# Side-chain replacements in a minibinder against the F1845 fimbrial protein

Target, the F1845 fimbrial protein of Escherichia coli: TFQASGTTGITTLTVTEECRVQVGNVTATLARSKLKDDTAIGVIGVTALGCNGLQAALQADPDNYDATNLYMTSRNHDKLNVKLKATDGSSWTYGNGVFYKTEGGNWGGHVGISVDGNQTDKPTGEYTLNLTGGYWTN

Starting binder, 90 residues: DLEKYEAMYKYKDKATKNLIKFLKSKGLKLEVKGDIVTFYLSEDFTMSMSKDDLFLLYVQIAIAYNGFDLPKNAEKTMQYVLDIFVSMAQ

Modelled complex:
């Protein structure tokens, strides 16, 4: 019979998807007087390769959202509220710092970034939004 | 398909050059400095991206229209990019 007399060894295999999501970069200059609701800031391409039914997703940096809002952030900690919208007709949902496709597939999309609400009183300066590509699971 | 998608990237430089030429031909004000393309969308609104980022936007439209058969609908794809930029300018 087996007589246990040793230690236990553990083998770990992490099995991952080959899904790669590339996120474009854009820079814009916009007069403060144009910081009104729905004013376009930029558009980026999002490419999803090898995602095989997975839902492409963009995760905002923790410094770019809270429980209520998504925003661009300045070095002085000013916040410019923004919203994300697919401009290619695909369906995406935003929640808690994540913007994700509602259906899977081997495609990404075009994501528009626009001003959320009138904010012409915001300080001038450089605002940034950091989005990391990935995929969404339920 | 991943292999077809990667094949489209082989022609990135040519496709990007053609897109820039197309956008200029349609009256979109833009400047190219090195790898950066700057679009003058309106008097107080400029937008800049690298040629690679511009291609990334273009390739997603191409996939949506053509699957991975880009050459058949290149002008339609470029028109779609133009339409996005025009709508951003109001």

The site lay mostly on target strands. The binder's third strand and preceding loop made backbone hydrogen bonds with target T27, T29 and A31. Its second and third helices covered target Q22 to N25, much of A40 to T47, and H110, while its first helix reached target L49.

All structures and outcomes here were computed, so they describe predictions rather than measured affinities. Each step was compared with the parent, the best design up to that point. Residues belong to the binder unless identified as the target's.

1. M47->I, in the third strand, was predicted to weaken binding. Methionine had packed against target V26, G42 and V43, whereas isoleucine only grazed the area, and F85 also lost contact with target V43. The shorter, branched side chain probably lacked the reach to fill this space. The parent was kept.

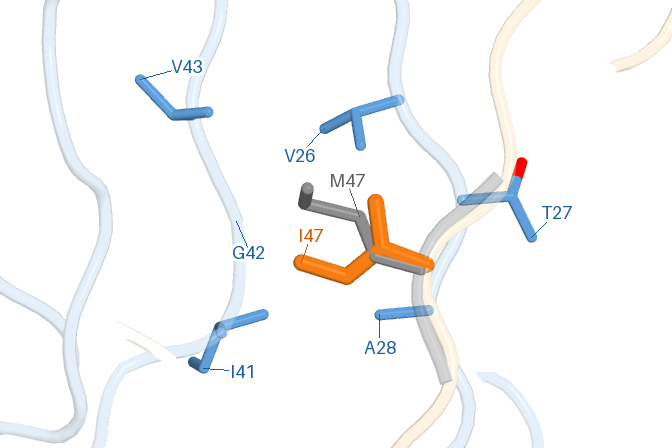
M47->I near target V26, G42 and V43, with the old side chain gray, the new one orange and target residues blue. In every panel, a dashed line is a polar contact in that particular model; the description keeps to bonds found in a majority of the models.

2. Y5->Q, in the first helix, left predicted binding about the same and was not adopted. The ring's packing against target T47 and L49 gave way to glancing contacts. Y9 moved onto target L49 and L56 onto target T47, which may have compensated.

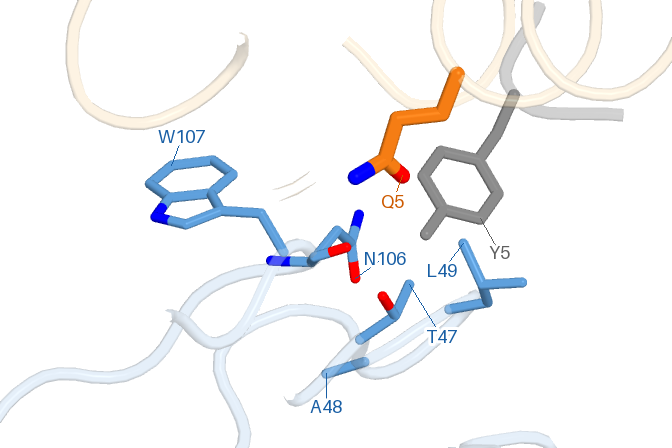
Y5->Q near target T47, L49 and W107.

3. For S42->G, in the second strand, the predicted effect was neutral, and the parent stayed. Removing the hydroxyl removed a hydrogen bond to target K34. Bonds to a flexible lysine often contribute little because water competes for both partners, and this one seemed dispensable.

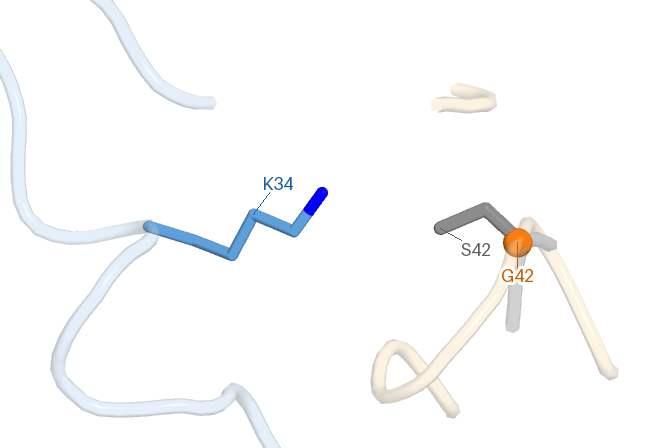
S42->G beside target K34.

4. T46->L, in the third strand, was predicted to destabilize the complex greatly and was discarded. Threonine had paired with target T29 through the backbone; with leucine, the binder could not be placed reliably. Leucine offers the same backbone groups, so that contact alone did not explain the result.

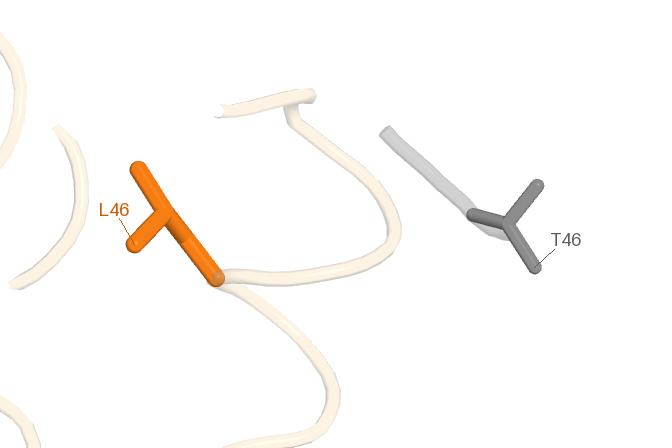
T46->L, with the old binder laid onto the new pose.

5. With M88->W, in the third helix, the modelled interaction got much weaker. Methionine had rested on target A40, G42 and V43, but the variant had no dependable binding arrangement. A large, rigid ring may have been harder to accommodate than a flexible chain. Methionine stayed.

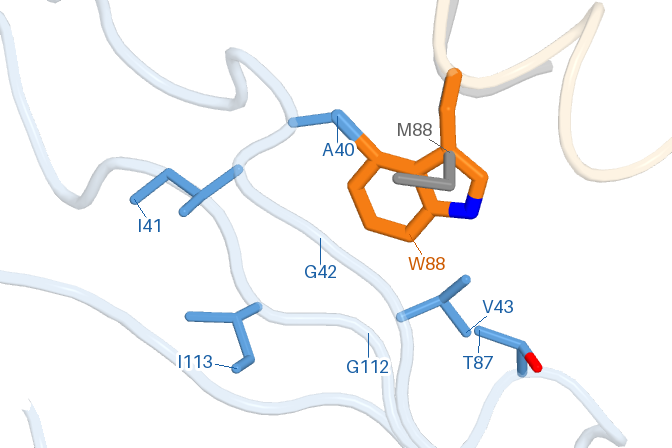
M88->W near target A40, G42 and V43.

6. F45->M and M49->L in the third strand, with L56->N in the second helix, were together predicted to diminish binding. Position 45 kept target L30 and I41 but lost target A40, while position 49 settled more firmly on target V26. Polar N56 gave up leucine's packing on target Q22, V23 and G45, only brushing the last. Reduced nonpolar coverage was a plausible cause, though no replacement was isolated. None was kept.

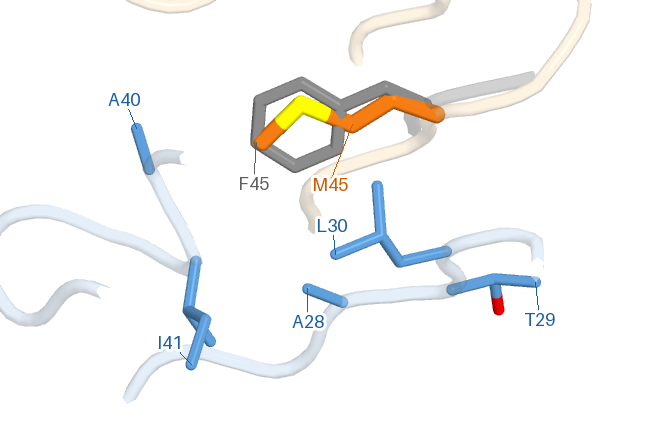
F45->M near target L30, A40 and I41.

7. F68->Y, in a loop, was predicted to strengthen binding slightly and entered the parent. Phenylalanine had made no consistent target contact, and tyrosine just reached target W107. Its added hydroxyl may have helped, but the evidence was thin, particularly as Q60 lost packing on target G108 and I84 on target V43.

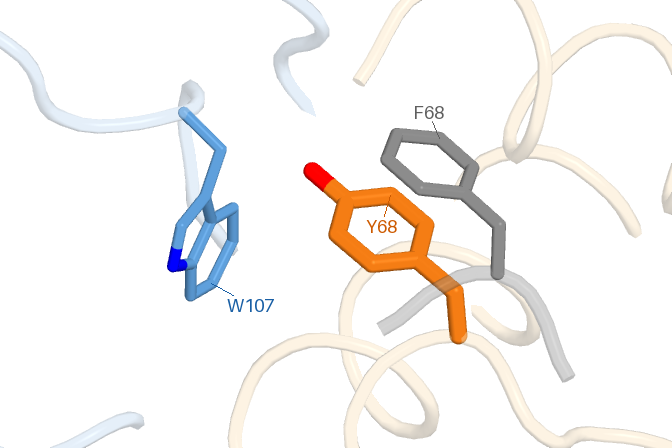
F68->Y beside target W107.

8. S87->D, in the third helix, made no appreciable difference to the modelled interaction. Neither residue steadily touched the target, which probably explained why the added charge was tolerated. The parent was retained.

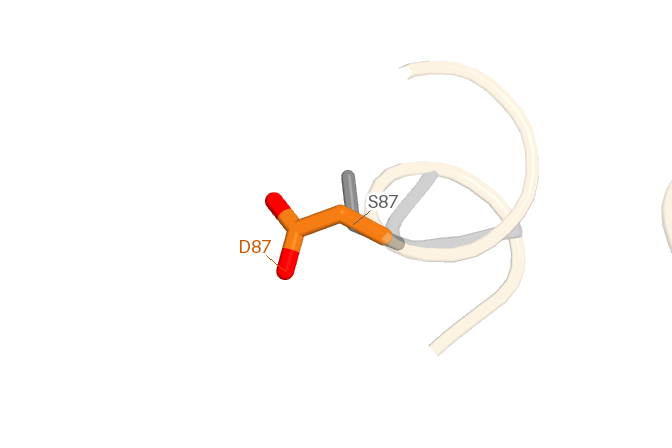
The S87->D replacement in close-up.

9. The predicted effect of L57->S, in the second helix, was strongly negative, and leucine stayed. It had packed against target V43 and H110. Serine kept the histidine contact and added a hydrogen bond to it, but lost the valine. The new bond apparently could not repay the loss of hydrophobic bulk.

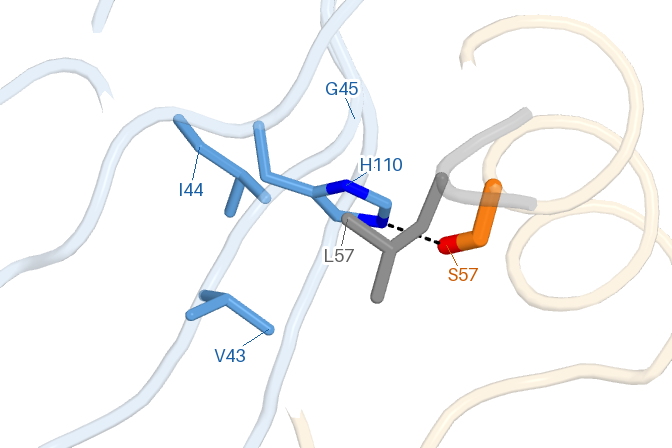
L57->S near target V43 and H110.

10. S42->Y in the second strand, D44->N in the following loop and A64->I in the second helix together left predicted binding essentially unchanged. Y42 traded a hydrogen bond to target K34 for packing on target L30 and K34. N44 kept the backbone bond to target A31 but lost target K34, and I64 packed on target D88 and N106. The extra contacts brought no net benefit, and the set was dropped.

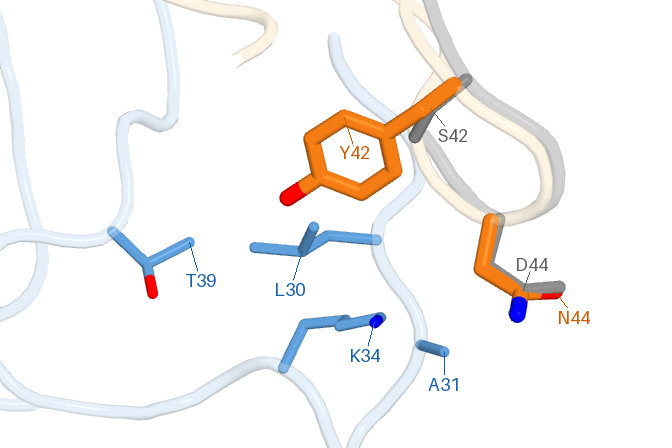
D44->N and S42->Y near target L30, A31 and K34.

11. M88->W, now made on the parent carrying Y68, was predicted to weaken binding, though less severely than in step 5. The ring kept target A40 and G42 and reached target G112 and I113, but abandoned target V43. L56 also lost target G45, and Q60 lost target V46, suggesting that the bulk shifted the second helix. Methionine was again retained.

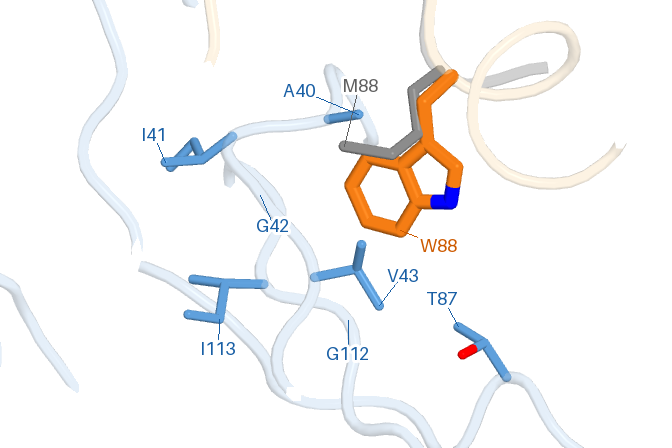
M88->W near target A40, V43, G112 and I113.

12. Combining T46->V in the third strand, L57->Y in the second helix and D69->S in a loop made the modelled interaction far weaker. T46 had paired with target T29, L57 had packed on target V43 and H110, and D69 had lacked a steady partner. No trustworthy complex emerged, and the set was rejected. Crowding by tyrosine or loss of the threonine hydroxyl could have contributed, but the effects were inseparable.

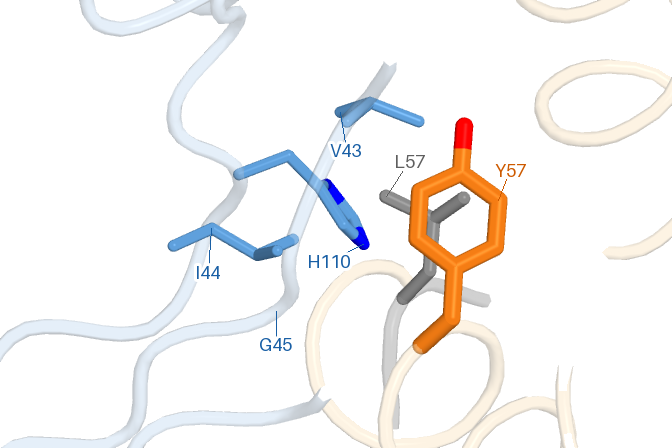
L57->Y near target V43, G45 and H110.

13. S50->T, in the third strand, was predicted neither to boost nor to diminish binding. Both residues lacked a lasting target contact, so the extra methyl group presumably had little to act on. The parent stood.

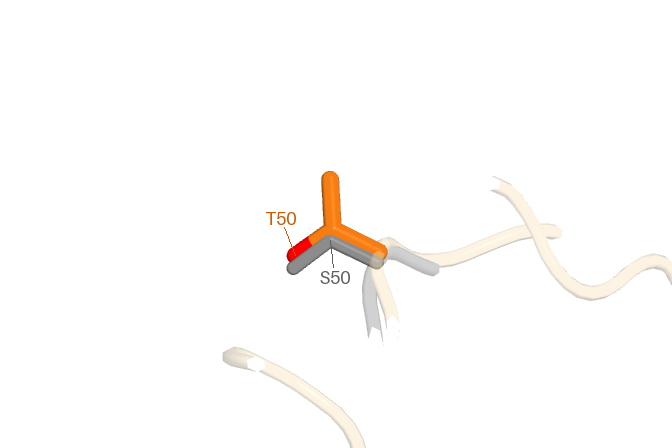
The S50->T replacement in close-up.

14. E43->D in a loop, S50->T in the third strand and M78->A in the third helix had a slightly positive predicted effect, and all three were carried forward. None held a steady target contact before or after, so contacts did not explain the gain. S50->T alone had been neutral, which pointed toward the other replacements or the combination.

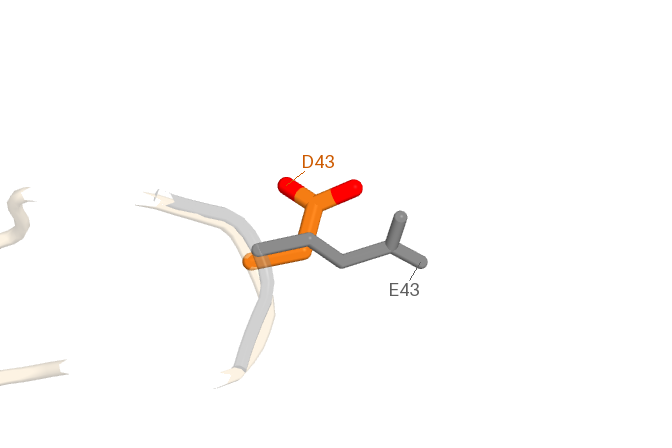
The E43->D replacement in close-up.

15. S48->I, in the third strand, was predicted to destabilize the complex and was set aside. Isoleucine preserved the backbone bond to target T27 and added packing there, but M47 lost target G42 and D53 lost target G24. The larger side chain may have gained its contact by unseating its neighbours.

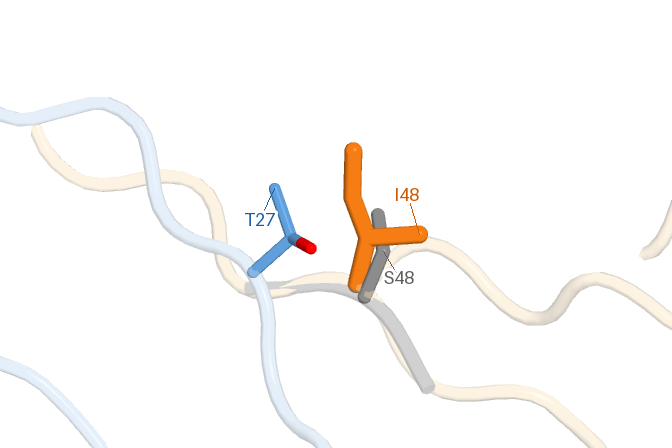
S48->I beside target T27.

16. D53->K, in the second helix, was predicted to diminish binding sharply, so aspartate stayed. Both residues packed on target G24 and N25, but the hydrogen bond moved from the backbone of target N25 to that of target V23. Aspartate's side chain accepts hydrogen bonds while lysine's donates them, so this spot probably suited a short, negatively charged acceptor. L57 also lost contact with target H110.

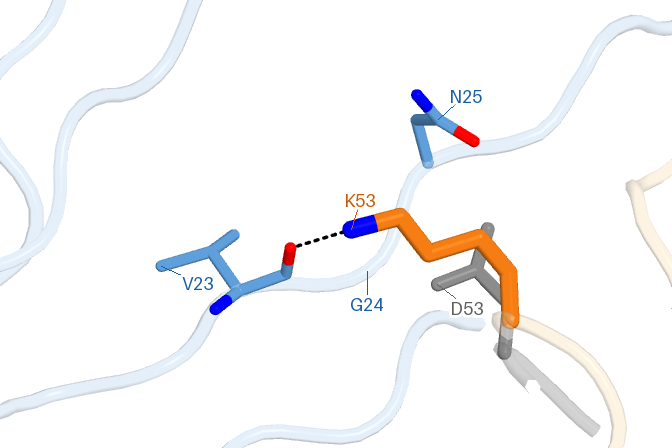
D53->K near target V23, G24 and N25.

17. After I61->L, in the second helix, the modelled interaction was about as strong as before. Leucine maintained the packing on target H110 and added target D88. Either hydrophobic shape seemed adequate, and the parent kept isoleucine.

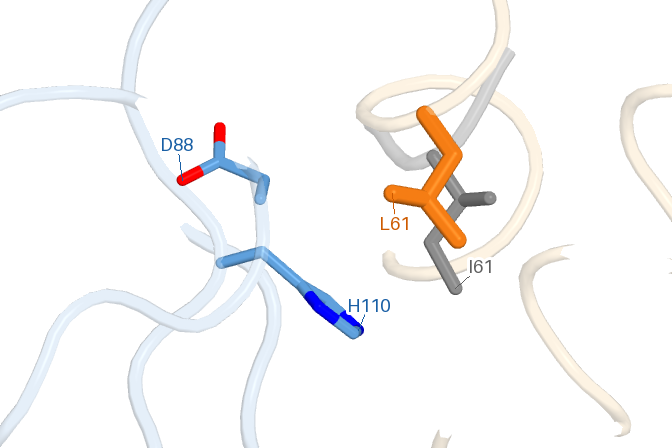
I61->L near target D88 and H110.

18. Q60->A, in the second helix, was predicted to boost binding greatly, giving a new parent. Glutamine had packed on target V46, T47, G109 and H110, with hydrogen bonds to target T47 and the backbone of target W107 and G109. Alanine lay against target G45 and G109 and made a backbone-to-backbone bond with the latter, while I63 gained packing on target G108. Glycines leave a flat surface, so a small side chain probably let the helix sit closer without the cost of burying a polar amide.

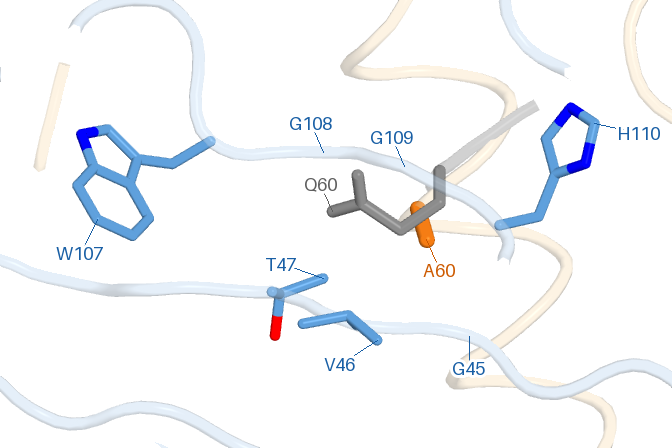
Q60->A near target G45, T47, G108 and G109.

19. Y5->F, in the first helix, had a neutral predicted effect and was not taken up. The ring still packed on target T47 and L49, but the hydrogen bond to target Q22 disappeared with the hydroxyl. That bond appeared to contribute little.

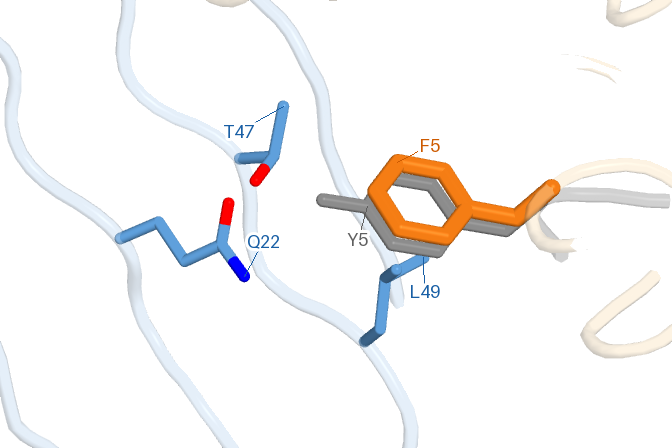
Y5->F near target Q22, T47 and L49.

The best design came from step 18 and carried E43->D, S50->T, Q60->A, F68->Y and M78->A. Its interface was modelled with confidence, and its predicted binding was far stronger than that of the starting binder.

Final sequence: DLEKYEAMYKYKDKATKNLIKFLKSKGLKLEVKGDIVTFYLSDDFTMSMTKDDLFLLYVAIAIAYNGYDLPKNAEKTAQYVLDIFVSMAQ

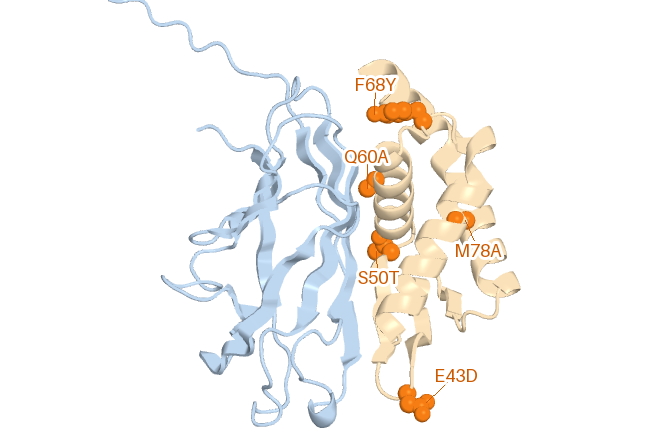
The whole final complex, with the target pale blue, the binder pale orange and side chains that differ from the start as orange spheres.

Overall, the predictions favored backbone pairing joined to close nonpolar packing. D44, T46 and S48 paired with target A31, T29 and T27, while F45 and M47 covered the adjoining hydrophobic surface. Target V43 was surrounded by M47, L57, I84, F85 and M88. Among the residues tried, flexible methionine was preferred at 47 and 88, leucine at 57, and aspartate at 53, facing the backbone of target N25. The clearest gain came from alanine at 60, opposite target G45 and G109.

The predictions disfavored isoleucine at 47 or 48, leucine at 46, lysine at 53, serine at 57 and tryptophan at 88. Positions 5, 42, 50, 61 and 87 tolerated the replacements tried. Added contacts were an unreliable guide: the models favored preserving the strand pairing, keeping target V43 covered with hydrophobic side chains, and presenting a small residue to the target's glycines.